# Fitting a minibinder to a RelE/ParE family toxin

We begin with a phenylalanine, an aromatic ring on a strand of our target, a bacterial type II toxin-antitoxin system RelE/ParE family toxin. In the starting design, the binder's second and third helices covered this ring and its surroundings, while an acidic binder loop ran along a basic stretch of the toxin. All structures and outcomes here came from a structural model, so they are plausible predictions that nobody has measured.

The target: MAYQITIRKRAVKILEDINEPFYSKIKKAVYSLADNPRPTGYKKLKGRNGYRIRVSNYRIIYEVFDDVLLVDVITLGHRKDIY

The starting binder: SSFEKAKSPKEYQEALENEEPEDDYVLPDEQAIKLMKRATRVFKRSMKKAKSKKERKKILERTLRIMSILIRSAKDKKKQKDLIKTYFEVKASQ

Backbone model:
Amino acid sequence: MAYQITIRKRAVKILEDINEPFYSKIKKAVYSLADNPRPTGYKKLKGRNGYRIRVSNYRIIYEVFDDVLLVDVITLGHRKDIY
Amino acid sequence: SSFEKAKSPKEYQEALENEEPEDDYVLPDEQAIKLMKRATRVFKRSMKKAKSKKERKKILERTLRIMSILIRSAKDKKKQKDLIKTYFEVKASQ
Repeated sequence: MAYQITIRKRAVKILEDINEPFYSKIKKAVYSLADNPRPTGYKKLKGRNGYRIRVSNYRIIYEVFDDVLLVDVITLGHRKDIY
Repeated sequence: SSFEKAKSPKEYQEALENEEPEDDYVLPDEQAIKLMKRATRVFKRSMKKAKSKKERKKILERTLRIMSILIRSAKDKKKQKDLIKTYFEVKASQ
């Protein structure tokens, strides 16, 4: 039962600027949310809707709509840049 | 959001014209249409199961959030207007 993944354009732009090996790792993690939107190490966000996962020093911020099988990737970025 | 405050398709379309392009979504129009139909069916089913006014309000708010994402992903203006029509049909149903 696969989820559809939508990604905001600004998140895509951030990803395209990330160098290897992190680009490929992050891309894989994002698209793996289609098969499992709550993978090992996910956390629910405080004070807002959504979840985060980590890939090395990067965080991926996303929301899950289980009833319609949709994952919305809101943003991503390096730990210190996202704060 | 400003979309949730729109009281008519015209107001909704005006809000879209003021939206920043970088907040647009990347989803094929065909998938947005499929998901809109699914969201409508899930909405109706969830409303039949709801046992309180508070629960119905939450179902409506969540459904409209999903529909807003799908409307904002649509690139074809004719298809987008059809999705906006569905949004207001759901909103008017309570």

Each round made replacements in the binder and was compared with the reference, the best design up to that point.

## Round 1: Arg65 to Gln

Arg65, on the third helix, formed a salt bridge with target Glu63. Once Gln was introduced, the binder became neither tighter nor weaker in the prediction, and the reference stayed. Gln hydrogen-bonded to Glu63 and rested against our ring, target Phe65, suggesting that the charge was dispensable.

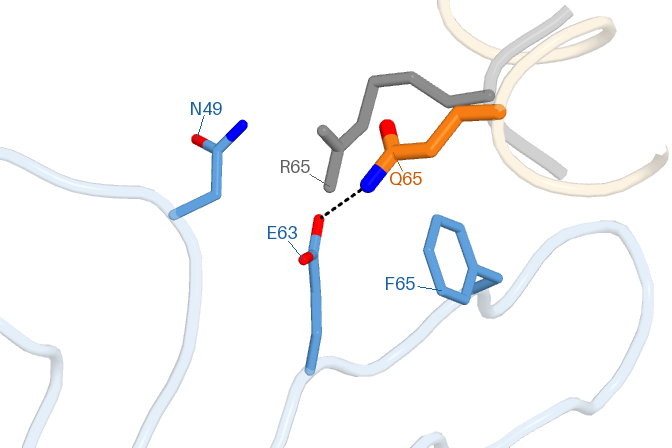
Arg65 to Gln, with the old side chain gray, the new one orange, and target Asn49, Glu63 and Phe65 blue. These views use one predicted model apiece and draw its polar contacts as dashes; only those that persist from model to model count as bonds in the text.

## Round 2: Leu27 to Ser, Ile69 to Tyr

Loop residue Leu27 grazed target Ile5 and Thr6; Ile69, on the third helix, lay against target Phe65 and Asp72. Here was the call: predicted binding was far down. No reliable pose emerged. Tyr may have been too bulky, though Ser could have contributed.

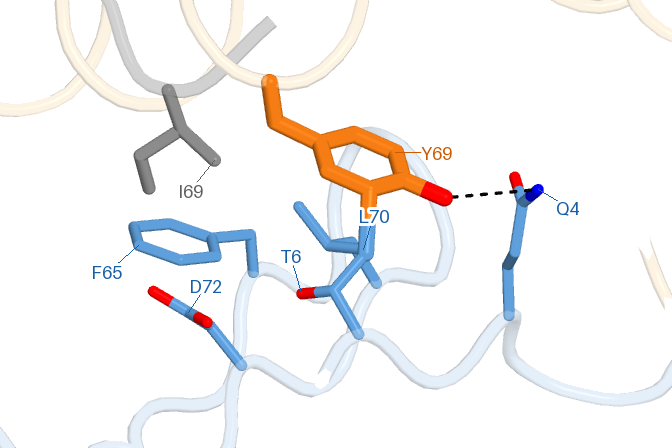
Ile69 to Tyr, with target Gln4, Thr6, Phe65, Leu70 and Asp72.

## Round 3: Ala39 to Trp, Ile69 to Asn

Ala39, on the second helix, brushed target Val68, and Ile69 met target Phe65 and Asp72. With both replaced, the computed verdict was severe impairment. The binder could not be placed with confidence. Crowding by Trp or a polar Asn beside the ring could explain that.

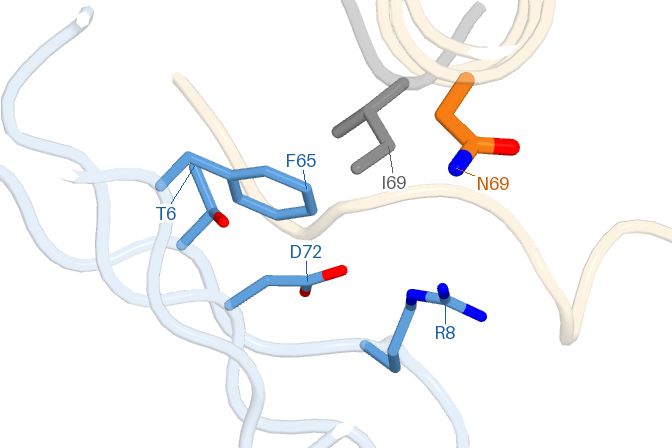
Ile69 to Asn, with target Thr6, Arg8, Phe65 and Asp72.

## Round 4: Tyr25 to Ile, Arg65 to Pro

Loop residue Tyr25 lay against target Arg8 and Asp72, hydrogen-bonding to the former, while Arg65 paired with target Glu63. Under these replacements, predicted affinity moved downward. Ile only skimmed target Ile7 and Tyr31, Pro held no steady contact, and binder Arg62 left target Phe65. The smaller loop side chain, a helix distorted by proline, or both may have been responsible.

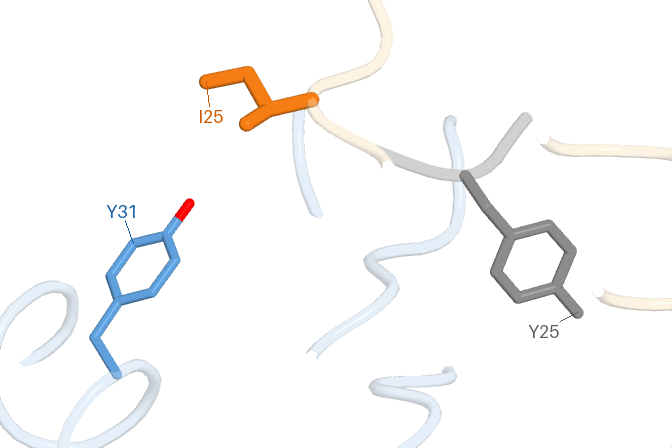
Tyr25 to Ile near target Tyr31, with the old binder laid onto the new pose.

## Round 5: Asp24 to Ala, Ile69 to Glu

Loop residue Asp24 leaned on target Lys9, their backbones hydrogen-bonded; Ile69 touched target Phe65 and Asp72. Once Ala and Glu were introduced, the design became a much weaker predicted binder. Its pose was uncertain. A carboxylate between a ring and another acid was plausibly unfavorable, although neither replacement was tested alone.

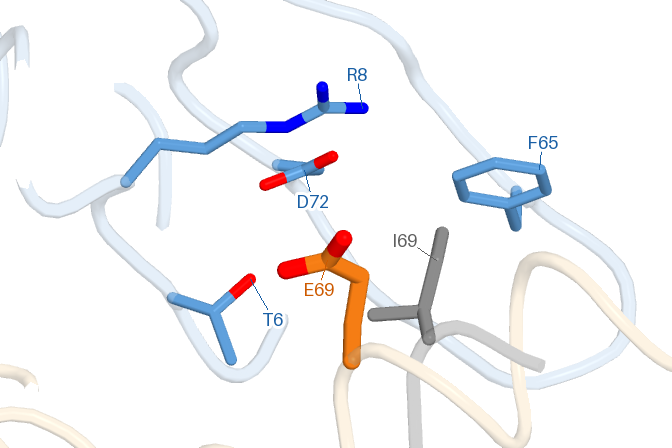
Ile69 to Glu, with target Thr6, Arg8, Phe65 and Asp72.

## Round 6: Gln31 to Arg

Gln31, on the second helix, scarcely reached target Gln4. The call for Arg: modelled binding was flat. Arg hydrogen-bonded to Gln4, but binder Arg38 lost its bond to the backbone of target Val68, so gain and loss may have cancelled.

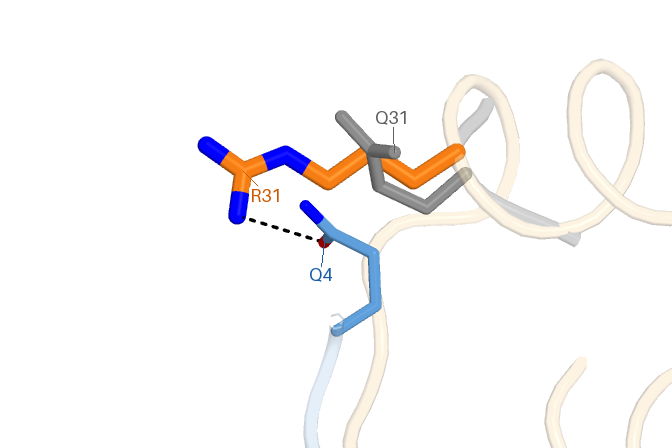
Gln31 to Arg, with target Gln4.

## Round 7: Arg62 to Tyr

Arg62, on the third helix, pressed against target Phe65 and formed a salt bridge with target Asp67. With Tyr introduced, the predicted verdict was essentially no change. Tyr kept the ring contact without the bridge, while binder Tyr25 gained packing against target Val12, Lys27 and Tyr31, perhaps compensating.

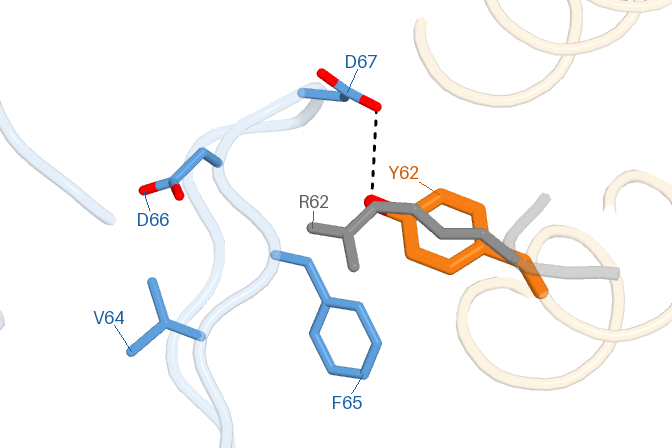
Arg62 to Tyr, with target Val64, Phe65, Asp66 and Asp67.

## Round 8: Gln31 to Asp, Arg65 to Pro

Gln31 grazed target Gln4, and Arg65 bridged to target Glu63. Under this pair, computed affinity moved downward. Asp still grazed Gln4, and Pro had no lasting partner. Binder Ser73 gained a hydrogen bond to target Thr6, but binder Arg62 lost target Phe65 and Asp67. Both proline designs thus disturbed Arg62, consistent with a distorted helix.

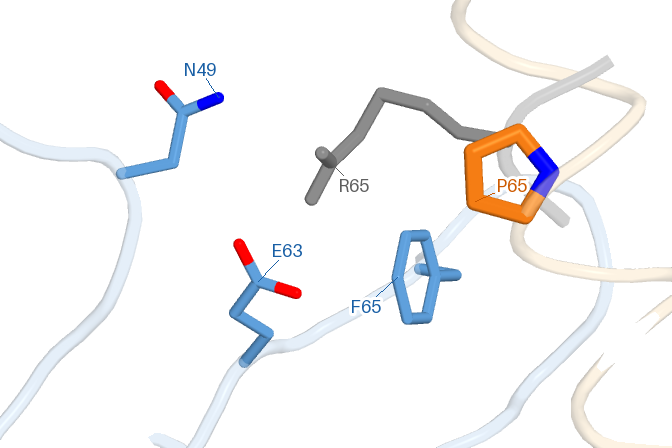
Arg65 to Pro, with target Asn49, Glu63 and Phe65.

## Round 9: Val42 to Met

Val42, on the second helix, sat against target Asp67. Once Met was introduced, the binder became weaker in the model. Met hardly touched Asp67, and binder Arg38 lost its hydrogen bond to target Val68. The longer side chain probably fitted poorly against this target loop.

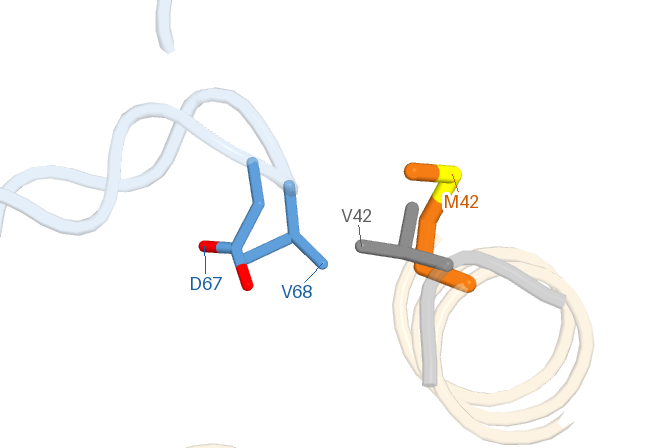
Val42 to Met, with target Asp67 and Val68.

## Round 10: Asp24 to Gly

Asp24 held target Lys9 through packing and a backbone hydrogen bond. Here was the call for Gly: predicted binding was far up, and this design became the reference. Gly kept only the backbone bond, while binder Gln31 settled against target Gln4. Those contacts hardly explain so large a gain; glycine's backbone freedom may have relaxed the loop.

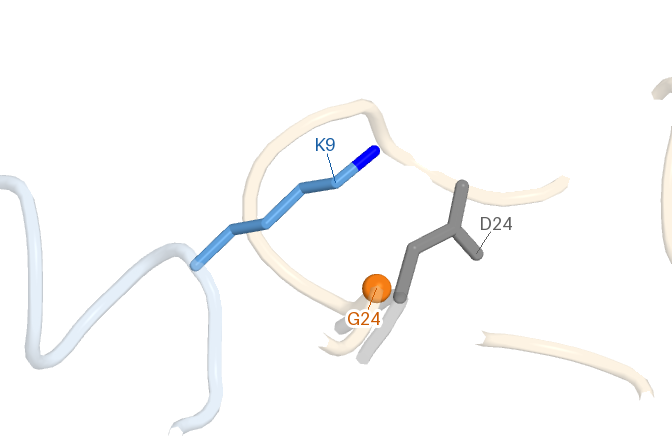
Asp24 to Gly, with target Lys9.

## Round 11: Leu35 to Arg, Arg65 to Phe

Leu35, on the second helix, rested on target Gln4; Arg65 now engaged both target Glu63 and Phe65. With these replacements, the modelled verdict was severe impairment.

Arg35 kept Gln4 and hydrogen-bonded to the target backbone at Ala2, Val68 and Leu69. The new Phe kept the ring contact but lost the salt bridge. Binder Arg38 switched its bond from target Val68 to Asp67, and binder Val42 left Val68. The added hydrogen bonds apparently could not offset the losses.

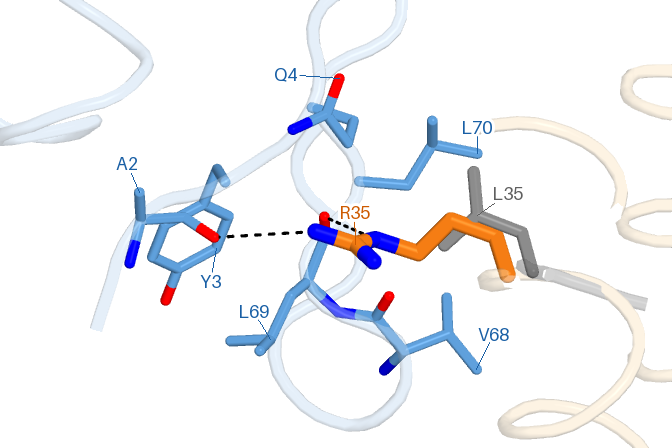
Leu35 to Arg, with target Ala2, Gln4, Val68 and Leu69.

## Round 12: Leu35 to His, Ile66 to Lys

Leu35 met target Gln4, while Ile66, on the third helix, nestled against target Phe65 and Val68. Under this pair, expected affinity moved sharply downward. No trustworthy pose remained. Burying Lys on that hydrophobic patch was probably costly, though His may share the blame.

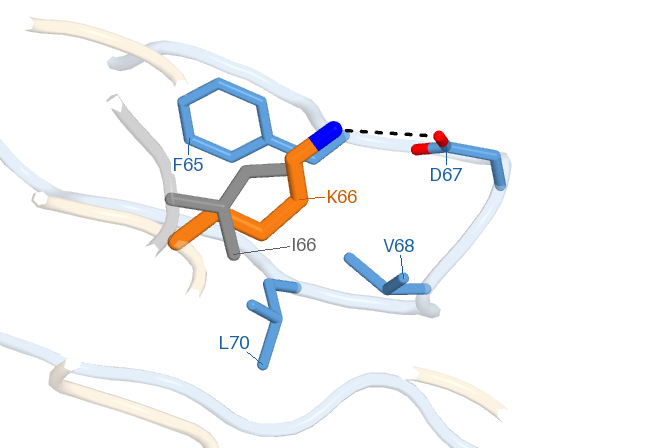
Ile66 to Lys, with target Phe65, Asp67, Val68 and Leu70.

## Round 13: Leu35 to Ile, Ile69 to Thr

Leu35 lay on target Gln4, and Ile69 on target Phe65 and Asp72. Once both were replaced, the design became a far weaker predicted binder. Ile35 touched target Gln4 and Val68, binder Val42 lost Val68, and Thr69 merely brushed target Thr6. Losing the ring contact was a likely cause, though not isolated.

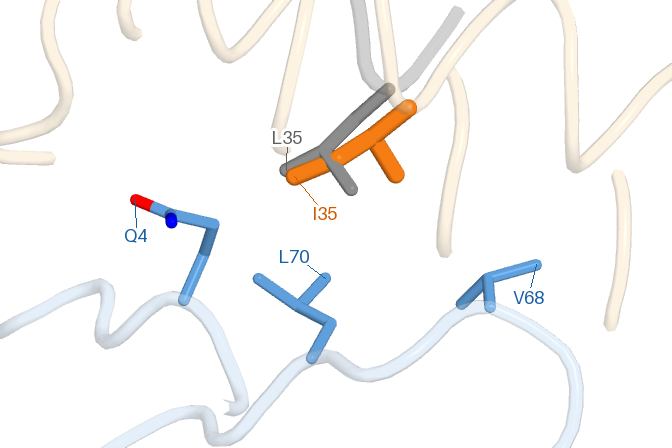
Leu35 to Ile, with target Gln4, Val68 and Leu70.

## Round 14: Leu35 to Thr

This time Leu35, the partner of target Gln4, changed alone. The call: computed binding was far down. Thr touched target Val68 instead, and the pose shifted. Binder Tyr25, Leu27 and Ile69 found new packing, but the loop lost its backbone bonds to target Lys9 and Arg10, and binder Asp23 lost its salt bridge to Arg10. Leucine's nonpolar reach seemingly helped position the whole binder.

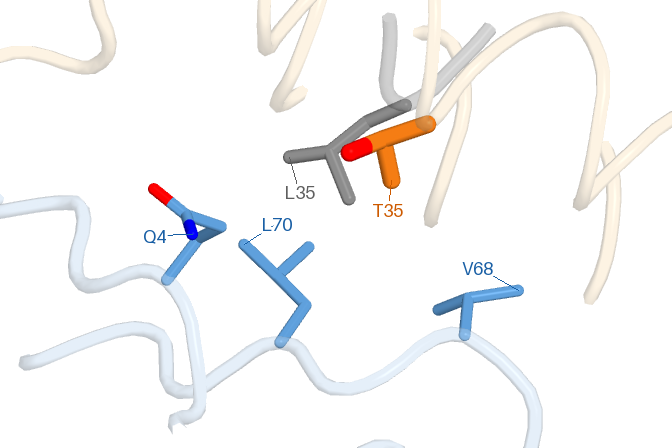
Leu35 to Thr, with target Gln4, Val68 and Leu70.

## Round 15: Glu22 to Asn, Tyr25 to Glu

Loop residue Glu22 held target Arg10 by packing and a backbone bond, and target Lys13 by a salt bridge; Tyr25 lay on target Arg8. With both replaced, the predicted verdict was impairment.

Asn only grazed target Lys9, while Glu25 packed and hydrogen-bonded with target Ile7 and Tyr31. Binder Leu27 and Ile69 gained packing, but Asp23, Gly24 and Val26 lost their polar links to target Arg10, Lys9 and Thr6. The loop appeared to have slipped out of alignment.

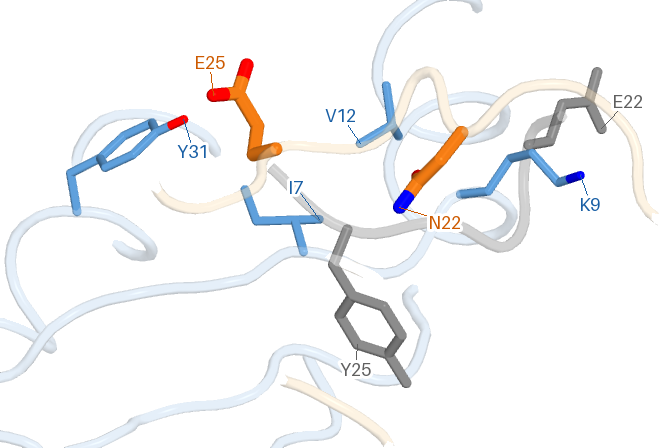
Tyr25 to Glu and Glu22 to Asn near target Ile7, Lys9, Val12 and Tyr31, with the old binder laid onto the new pose.

## Round 16: Glu20 to Asp, Arg62 to His

Loop residue Glu20 had no stable target partner; Arg62 engaged target Phe65 and Asp67. Under this pair, predicted affinity moved upward, and the design became the reference. Asp20 formed a salt bridge with target Arg10. His packed against Phe65 and Asp67, trading the old bridge for a hydrogen bond. Either replacement, or both, could have supplied the gain.

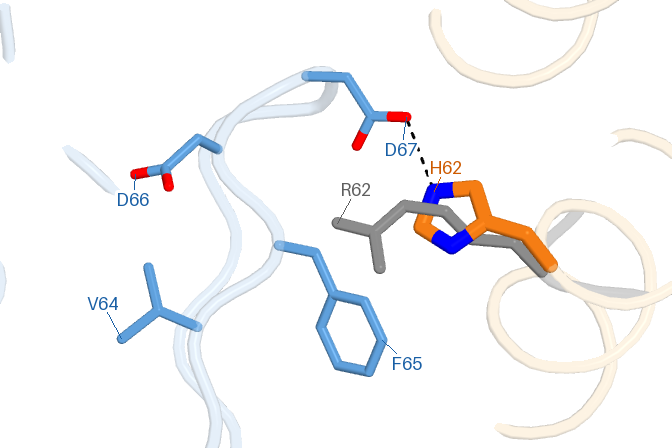
Arg62 to His, with target Val64, Phe65, Asp66 and Asp67.

## Glu20 to Asp, Asp24 to Gly and Arg62 to His together

The best design carried these three replacements. It had a confidently modelled interface and was predicted to bind far better than the start.

Its sequence: SSFEKAKSPKEYQEALENEDPEDGYVLPDEQAIKLMKRATRVFKRSMKKAKSKKERKKILEHTLRIMSILIRSAKDKKKQKDLIKTYFEVKASQ

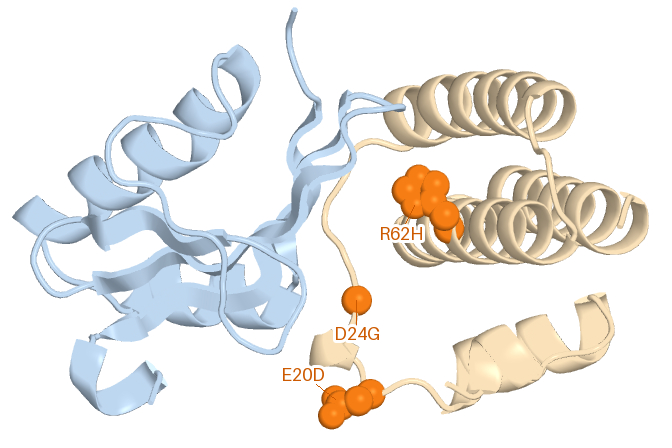
The whole final complex, with the target pale blue, the binder pale orange, and side chains that differ from the start as orange spheres.

So what did this target want? Along its stretch from Thr6 to Lys13, the predictions favored a binder loop making backbone hydrogen bonds through positions 22, 24 and 26. That loop had acids at 20, 22 and 23 facing target Arg10, Tyr25 against target Arg8 and, most clearly, glycine at 24.

Around target Gln4, Phe65 and Val68, they favored fitted aliphatic side chains on the binder's helices: Leu35, Val42, Ile66 and Ile69, although the isoleucines were only replaced alongside other residues. Binder positions 31, 62 and 65 were more tolerant, accepting Arg, Tyr and Gln respectively, and the best design had His at 62.

The predictions argued against threonine at 35 and methionine at 42. Less directly, they discouraged proline at 65, polar or charged residues at 66 and 69, and giving up Tyr25. Extra hydrogen bonds did not ensure better predicted binding when existing contacts were lost.